The target is a PqqD family protein from Bacillota.

Target sequence: MQLKLKSDLILREVADQHVIVPVGKRVQEVTSIVYISSSAAYLWEYMKNNEFEIDDLVKMIVEHYDGVSEETARKDVEGYIKLLTDNYIIDDGRVRGSVYVRVPKK

Starting binder: GKRRLSPEIARLILRDVRRFYRELLKNQGISPEEIRRILDKLTLRVIPLDNDGDESSYRPKDERKQ

Predicted complex (target, then binder):
């Protein structure tokens, strides 16, 4: 299944950290800013410009990093995507809320 | 190890993001009072890509400077 990042996000590098920053009209709704590891940032650069599947990201990790098994990479990628989904960073076509805002009840 | 930012680095990140947001919101025509409310609510969270929080398990393959 193809996945996509929301288009109103950028990645900033600040104090050697990678920070996901919302930049659209929904900035007013943002209450939390996320920072991610270097390996997560590596995947982000691909994801911001491409639709992707879990397998695409797993392949990127295994090819780019030494000593990472496909099984380990898959576990980590699936966890990363779940966290992005839970924090409204993945574009699901319907929800356009801010990053890190808890979904209100209705 | 646990992955946590030092308070100093977290402060620098929030300062940078708040400065960046202030300019964006001003350019959108948002009032200074509302901008301050938005910026005061910002917090910082971690999303790691490491195996069970052990980010040191990922090492890039050797890269050479061209």
């Amino acid at each position: 299944m193809q996945l996509k990042l929301k288009s109103d996000l950028i990645l900033r590098e600040v104090a050697d950290q990678h920070v996901i920053v919302p930049v659209g009209k929904r900035v007013q709704e943002v209450t939390s800013i996320v920072y991610i590891s270097s390996s997560a940032a590596y995947l982000w650069e691909y994801m911001k410009n491409n639709e992707f599947e879990i397998d695409d990201l797993v392949k990127m990790i295994v090819e780019h990093y030494d000593g990472v098994s496909e099984e380990t990479a898959r576990k980590d990628v699936e966890g990363y995507i779940k966290l992005l989904t839970d924090n409204y960073i993945i574009d699901d076509g319907r929800v356009r809320g801010s990053v890190y805002v808890r979904v209100p009840k209705k | 190890g646990k992955r946590r930012l030092s308070p100093e680095i977290a402060r620098l990140i929030l300062r940078d993001v708040r400065r960046f947001y202030r300019e964006l919101l001003k350019n959108q025509g948002i009032s200074p009072e509302e901008i301050r409310r938005i910026l005061d609510k910002l917090t910082l969270r971690v999303i790691p890509l490491d195996n069970d929080g052990d980010e040191s398990s990922y090492r890039p393959k050797d890269e050479r400077k061209q």

All structures and binding effects here are model predictions, so experiments might show something different.

The first step swaps L25I and P48S into the binder. Leu25, in the first helix, rests on target Val27, while loop residue Pro48 only grazes target Leu83. My read on this pair is a probable loss in affinity, so the starting design remains the incumbent. The model can't place the variant reliably. Isoleucine branches close to the backbone and serine loosens a loop, so either could be responsible.

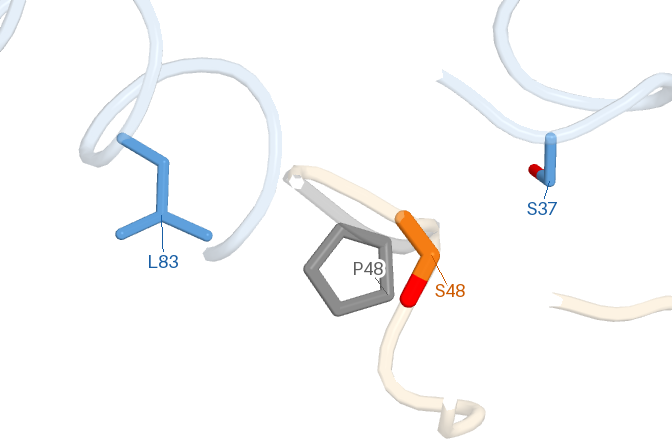
P48S beside target Ser37 and Leu83, with the old side chain gray, the new one orange and target residues blue. Throughout, dashed lines are the polar contacts of just the one model drawn; the description keeps to bonds found in a majority of the models.

Next come Q28N and L49S. The binder's helical Gln28 brushes target Gly24 and Lys25, and its loop residue Leu49 sits against target Ser39, Ala40, Leu43 and Tyr80. The prediction is unfavorable. Asn28 finds no lasting partner, and Ser49 just skims target Leu83. I suspect serine is too small and polar for that mostly hydrophobic site, though the swaps aren't separated.

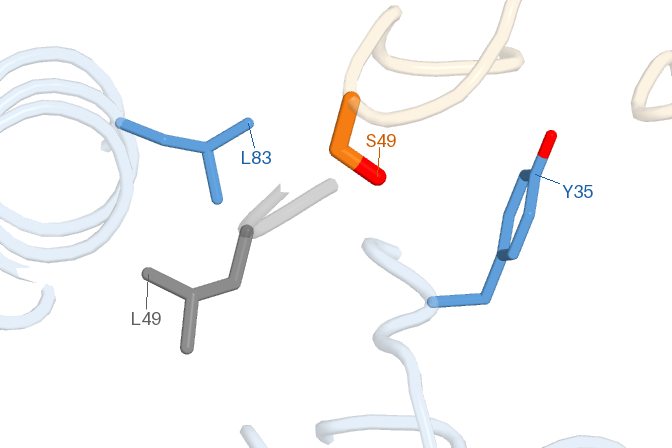
L49S with target Tyr35 and Leu83, the old binder overlaid on the new pose.

Now take Y21E, L42E, I47M and P60Q together. Binder Tyr21 covers target Val21, Val27 and Ile33 and hydrogen-bonds to the Pro22 backbone. Leu42 touches target Val30 and Ile33, strand residue Ile47 nestles among target Val34, Ile36, Tyr80, Leu83 and Asn87, and Pro60 leans on target Tyr65. This binder is predicted to engage less tightly than the incumbent. No dependable pose emerges. Putting charges against hydrophobic surface is a plausible cause, but no single swap can be blamed.

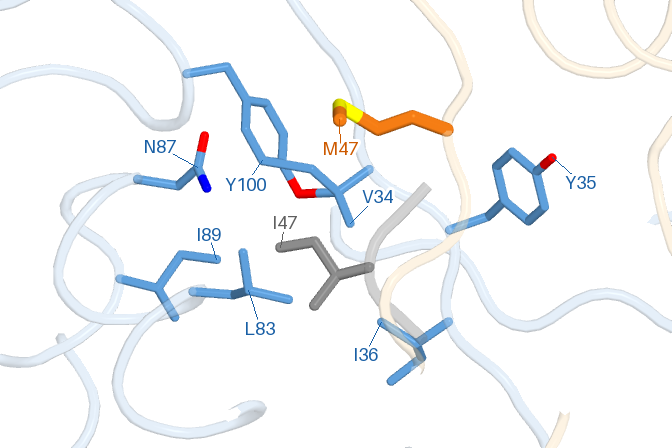
I47M overlaid on the earlier pose, near target Val34, Tyr35, Ile36, Leu83 and Asn87.

Y21D alone replaces that same first-helix ring over target Val21, Val27 and Ile33. The model classes it as affinity-reducing. Again the binding mode is uncertain. Aspartate probably covers too little of this greasy patch, and burying its charge would mean stripping away water with little in return.

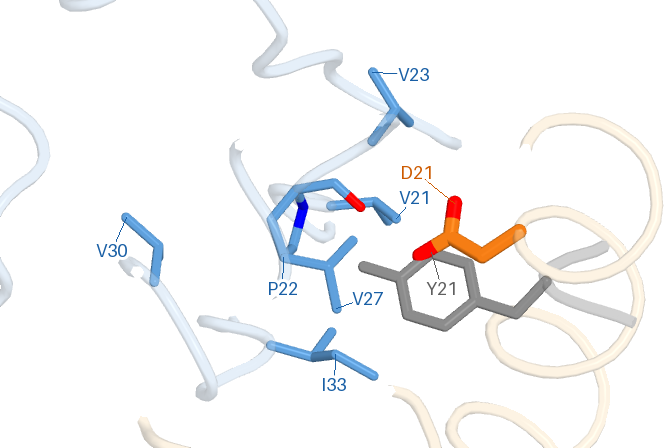
Y21D with target Val21, Pro22, Val27 and Ile33.

The next step pairs F20R with P48F. Binder Phe20, on the first helix, lies across target Ile10, Arg12, Val21 and Val23, and Pro48 has only its light touch on target Leu83. Here I read a probable large loss in affinity. The variant has no settled placement. Arginine would bring positive charge to a nonpolar patch beside target Arg12, although the loop swap may also contribute.

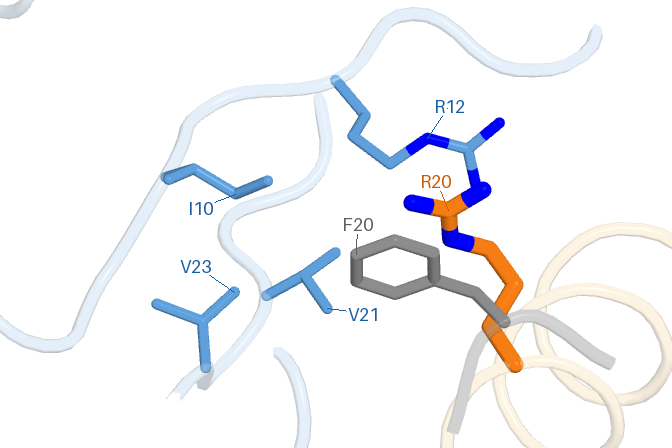
F20R with target Ile10, Arg12, Val21 and Val23.

Then come L5F and F20V. Binder Leu5, in the opening loop, contacts target Gln17 and Tyr35, and Phe20 spans the patch just described. The pair is computed to be unfavorable. With no trustworthy pose, I can only guess that valine lacks the ring's reach, or that phenylalanine crowds position 5.

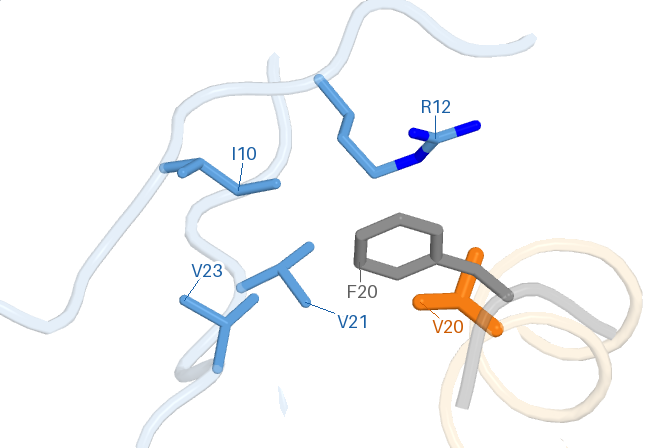
F20V with target Ile10, Arg12, Val21 and Val23.

Consider L12I with N51R. The binder's helical Leu12 grazes target Val14 and Ala15, and the backbone of loop residue Asn51 hydrogen-bonds to target Asp76. This variant is expected to bind more tightly, and it becomes the incumbent. Ile12 keeps the same faint contacts, Arg51 has no consistent partner, and binder Arg3 gains a backbone hydrogen bond to target Tyr35. The swapped residues' own contacts don't explain the gain.

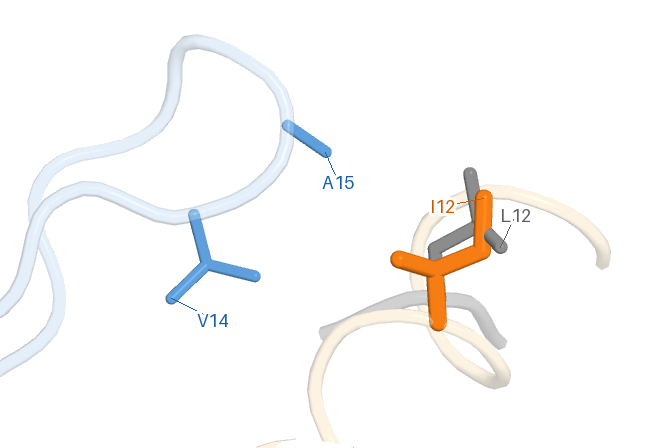
L12I with target Val14 and Ala15.

P60N changes the tail proline resting on target Tyr65. It comes out as affinity-neutral in the model and isn't kept. Asn60 still touches Tyr65 and adds packing and a hydrogen bond with target His64, while binder Arg3 loses its new bond. Those changes may roughly cancel.

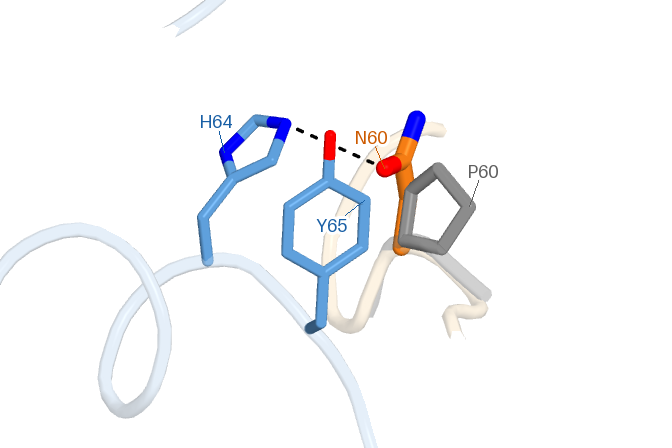
P60N with target His64 and Tyr65.

D50A takes the charge off a binder loop residue that hardly reaches target Leu83. My read is probably no real difference in affinity, so Asp50 stays. Ala50 skims target Asp76 in a shifted pose. Binder Tyr21, Leu25 and Leu42 gain packing, but Arg3 and Ile47 lose backbone bonds, which looks like an even trade.

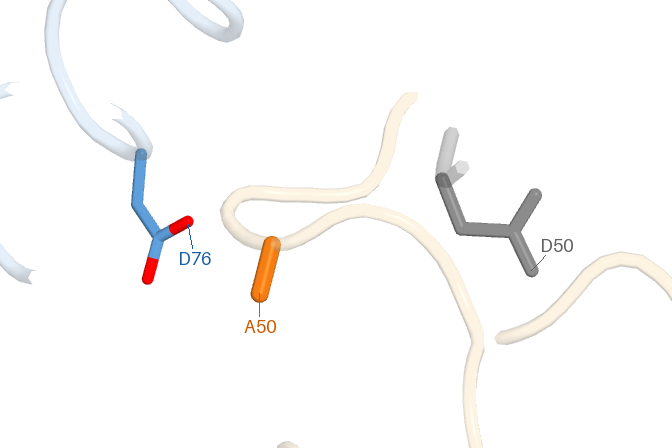
D50A with target Asp76, the old binder overlaid on the new pose.

Next are L49A and R59I. In this incumbent, binder Leu49 occupies roughly the site Ile47 held at the start, against target Val34, Ile36, Tyr80, Leu83, Leu84 and Asn87. Tail residue Arg59 pairs backbone to backbone with target Asp66. The predicted effect is unfavorable. The pose moves, leaving Ala49 on target Ala40 alone, while Ile59 keeps the backbone bond. That points toward the loss of leucine's hydrophobic bulk.

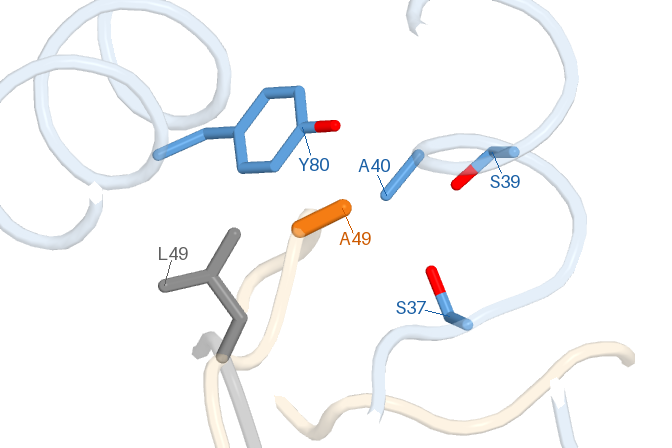
L49A with target Ser37, Ser39, Ala40 and Tyr80, the old binder overlaid on the new pose.

The following step combines R3F, Y21F, L44F and R45K. Binder Arg3 bonds through its backbone to target Tyr35, and Tyr21 lies on target Val21, Pro22 and Val27. On the binder's strand, Leu44 touches target Val30, Thr31 and Ile33, and Arg45 pairs with the backbone of the latter two. This binder is predicted to engage far more tightly and takes over as incumbent.

Phe3 now lies against target Tyr35, Ile36 and Ser37. Phe21 gives up tyrosine's hydrogen bond but adds target Val30, and Phe44 rests on target Ile33. The strand slides back to its starting register, with Lys45 pairing with target Ile33 and Tyr35 and touching Ser32 and Asn87. Binder Ile9, Ile13 and Leu25 also gain contacts. Better hydrophobic coverage and the changed register probably help, but the credit belongs to the group.

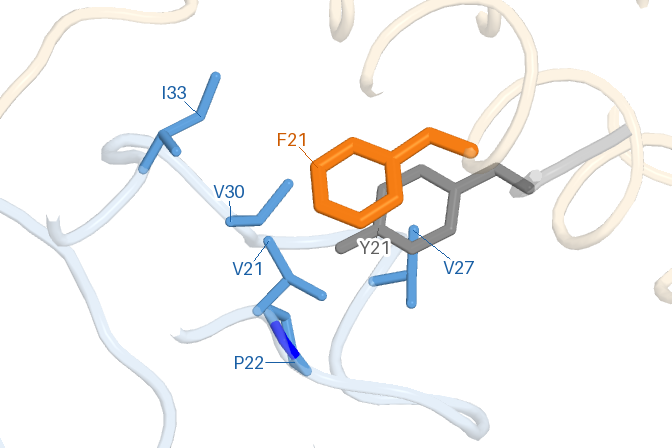
Y21F with target Val21, Pro22, Val27, Val30 and Ile33.

Now for Q28H and E55Y. Binder Gln28 hydrogen-bonds to the target's Gly24 backbone and the target's own Gln28, while loop residue Glu55 bonds to target Ser37 and Ser39. The model calls the pair affinity-reducing. His28 merely rests on target Gly24 and Lys25. Tyr55 reaches target Ser39, Ile61, Tyr65, Val68 and Asp76, but binder Tyr58 already served that site and now loses Ser39 and Ile61. The variant seems to trade useful hydrogen bonds for a competing ring.

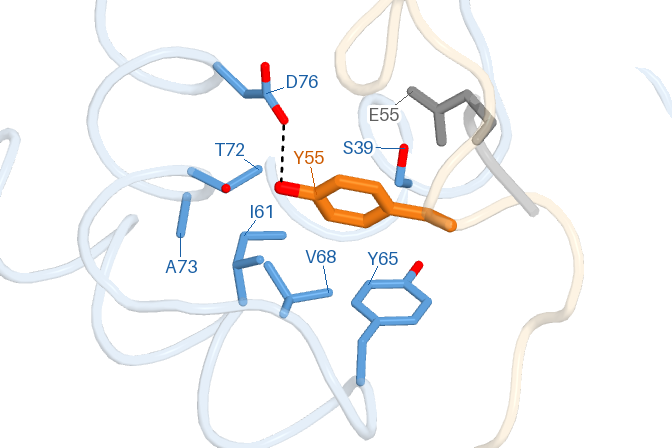
E55Y with target Ser39, Ile61, Tyr65, Val68 and Asp76, the old binder overlaid on the new pose.

R59I by itself changes the residue whose backbone pairs with target Asp66. I read it as probably making no real difference to affinity, and the incumbent stands. Ile59 keeps that bond, presumably because it doesn't depend on the side chain. This strengthens the suspicion that L49A caused the earlier loss.

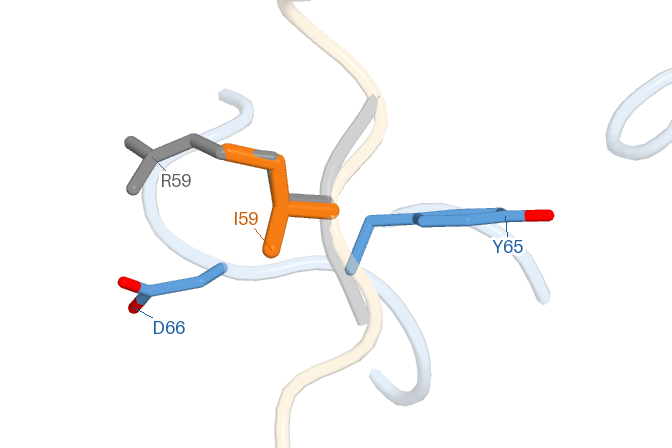
R59I with target Tyr65 and Asp66.

S57E alters a binder loop residue at the fringe of target Asp66 and Val68. The prediction is strongly unfavorable. Glu57 brushes the same residues, and the contacts don't account for so large a drop. Repulsion from the nearby target aspartate is only a guess.

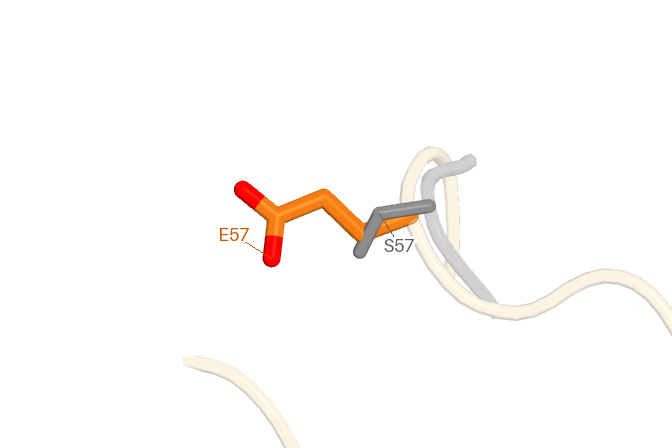
S57E, with no target residue close enough to be drawn.

D50A returns on the current incumbent, where binder Asp50 presses against the like-charged target Asp76. The variant is modelled as binding more tightly and is carried forward. Ala50 only skims Asp76, binder Arg51 gains a backbone hydrogen bond to it, and binder Leu49 reaches target Val77. Relief of repulsion is the likely reason. It would also explain why the swap did nothing earlier, when Asp50 wasn't against Asp76.

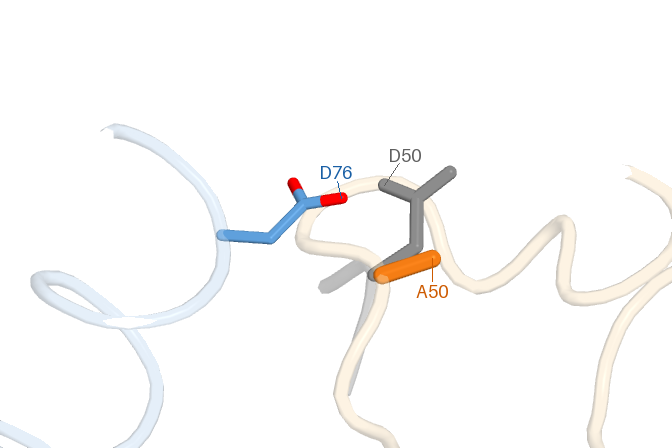
D50A with target Asp76.

R59I is then tried with Ala50 in place, binder Arg59 still pairing with target Asp66. It is classed as affinity-neutral in the prediction and left out. The backbone bond survives, again suggesting that the side chain matters little.

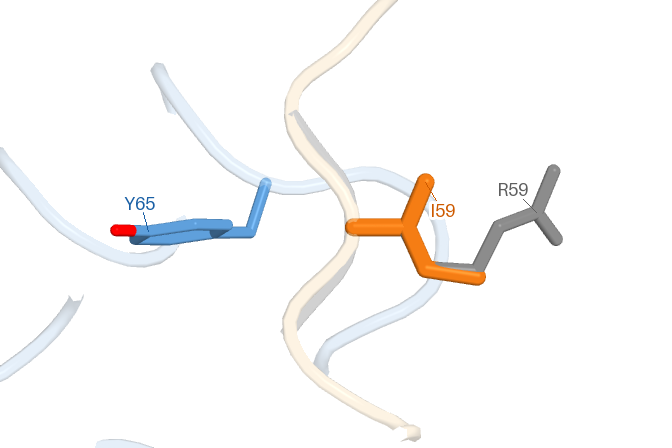
R59I with target Tyr65.

Next come L5M, F20D, T43H and K61Y. Binder Leu5 touches target Tyr35, and Phe20 covers target Ile10, Arg12, Val21 and Val23. Strand residue Thr43 pairs with target Thr31 and Ile33 and hydrogen-bonds to Ser32, while Lys61 lies along target Glu63 through Asp66. My read is a probable steep loss in affinity.

Met5 keeps its contact. Asp20 forms a salt bridge with target Arg12 but abandons the hydrophobic patch, His43 retains only the backbone pairing, and Tyr61 scarcely reaches target His64. Binder Arg59 also loses its backbone bond. The salt bridge apparently can't repay these losses, whichever matters most.

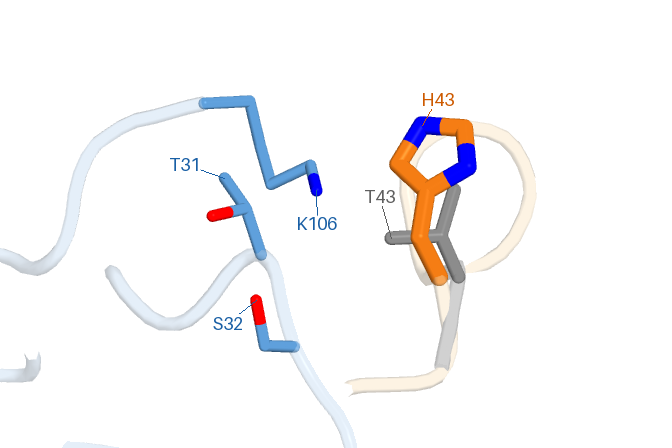
T43H with target Thr31, Ser32 and Lys106.

Another step pairs D52S with S57E, both in the binder's long loop. Asp52 has no lasting target partner, and Ser57 grazes target Asp66 and Val68. No effect on binding is predicted, so neither is kept. Ser52 stays free, and Glu57 also brushes target Thr72. Removing the charges at 50 and 52 might make room for one at 57, but the contacts don't explain why S57E is tolerated now.

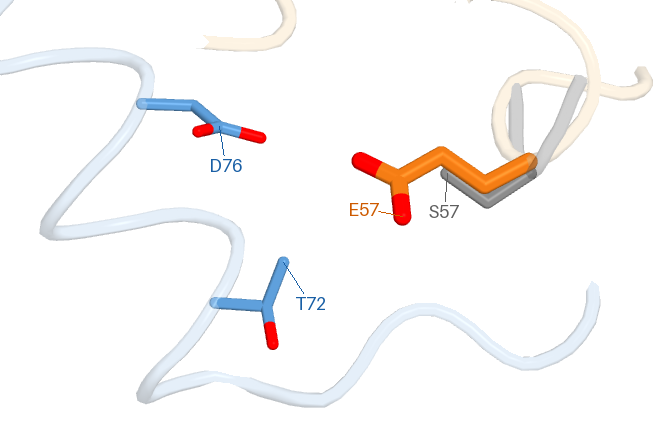
S57E with target Thr72 and Asp76.

The best design overall carries R3F, L12I, Y21F, L44F, R45K, D50A and N51R. It is predicted to bind far better than the start, with a confidently modelled interface.

Final binder: GKFRLSPEIARIILRDVRRFFRELLKNQGISPEEIRRILDKLTFKVIPLARDGDESSYRPKDERKQ

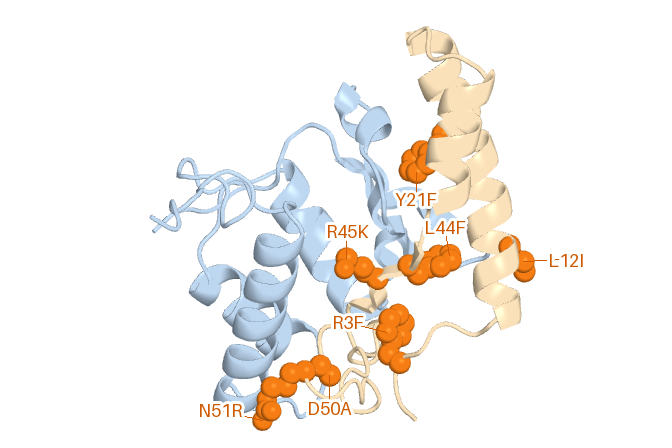
The final complex, with the target pale blue, the binder pale orange and side chains that differ from the start as orange spheres.

The predictions favor a binder that pairs a strand with target Thr31 through Ser37 and flanks it with hydrophobic side chains. On the helix, they favor aromatic rings at binder positions 20 and 21, covering target Ile10, Val21, Val23, Val27 and Val30. Beyond the strand pairing, they favor bulky aliphatic residues at 47 and 49 around target Tyr80, and a tyrosine at 58 near target Ile61 and Tyr65. Phenylalanines at 3 and 44 fit too, though neither was tested alone.

Binder Asp16 supplies a salt bridge to target Arg12, while Gln28, Thr43 and Glu55 provide hydrogen bonds and Lys61 holds the tail near target His64. These look worth keeping, whereas 59 and 60 tolerate the substitutions tried alone. The predictions argue against charged or small residues at 20, 21 and 49, a second ring competing with Tyr58, and an acid pressed against target Asp76. Glutamate at 57 is a risk that seems to depend on the surrounding loop.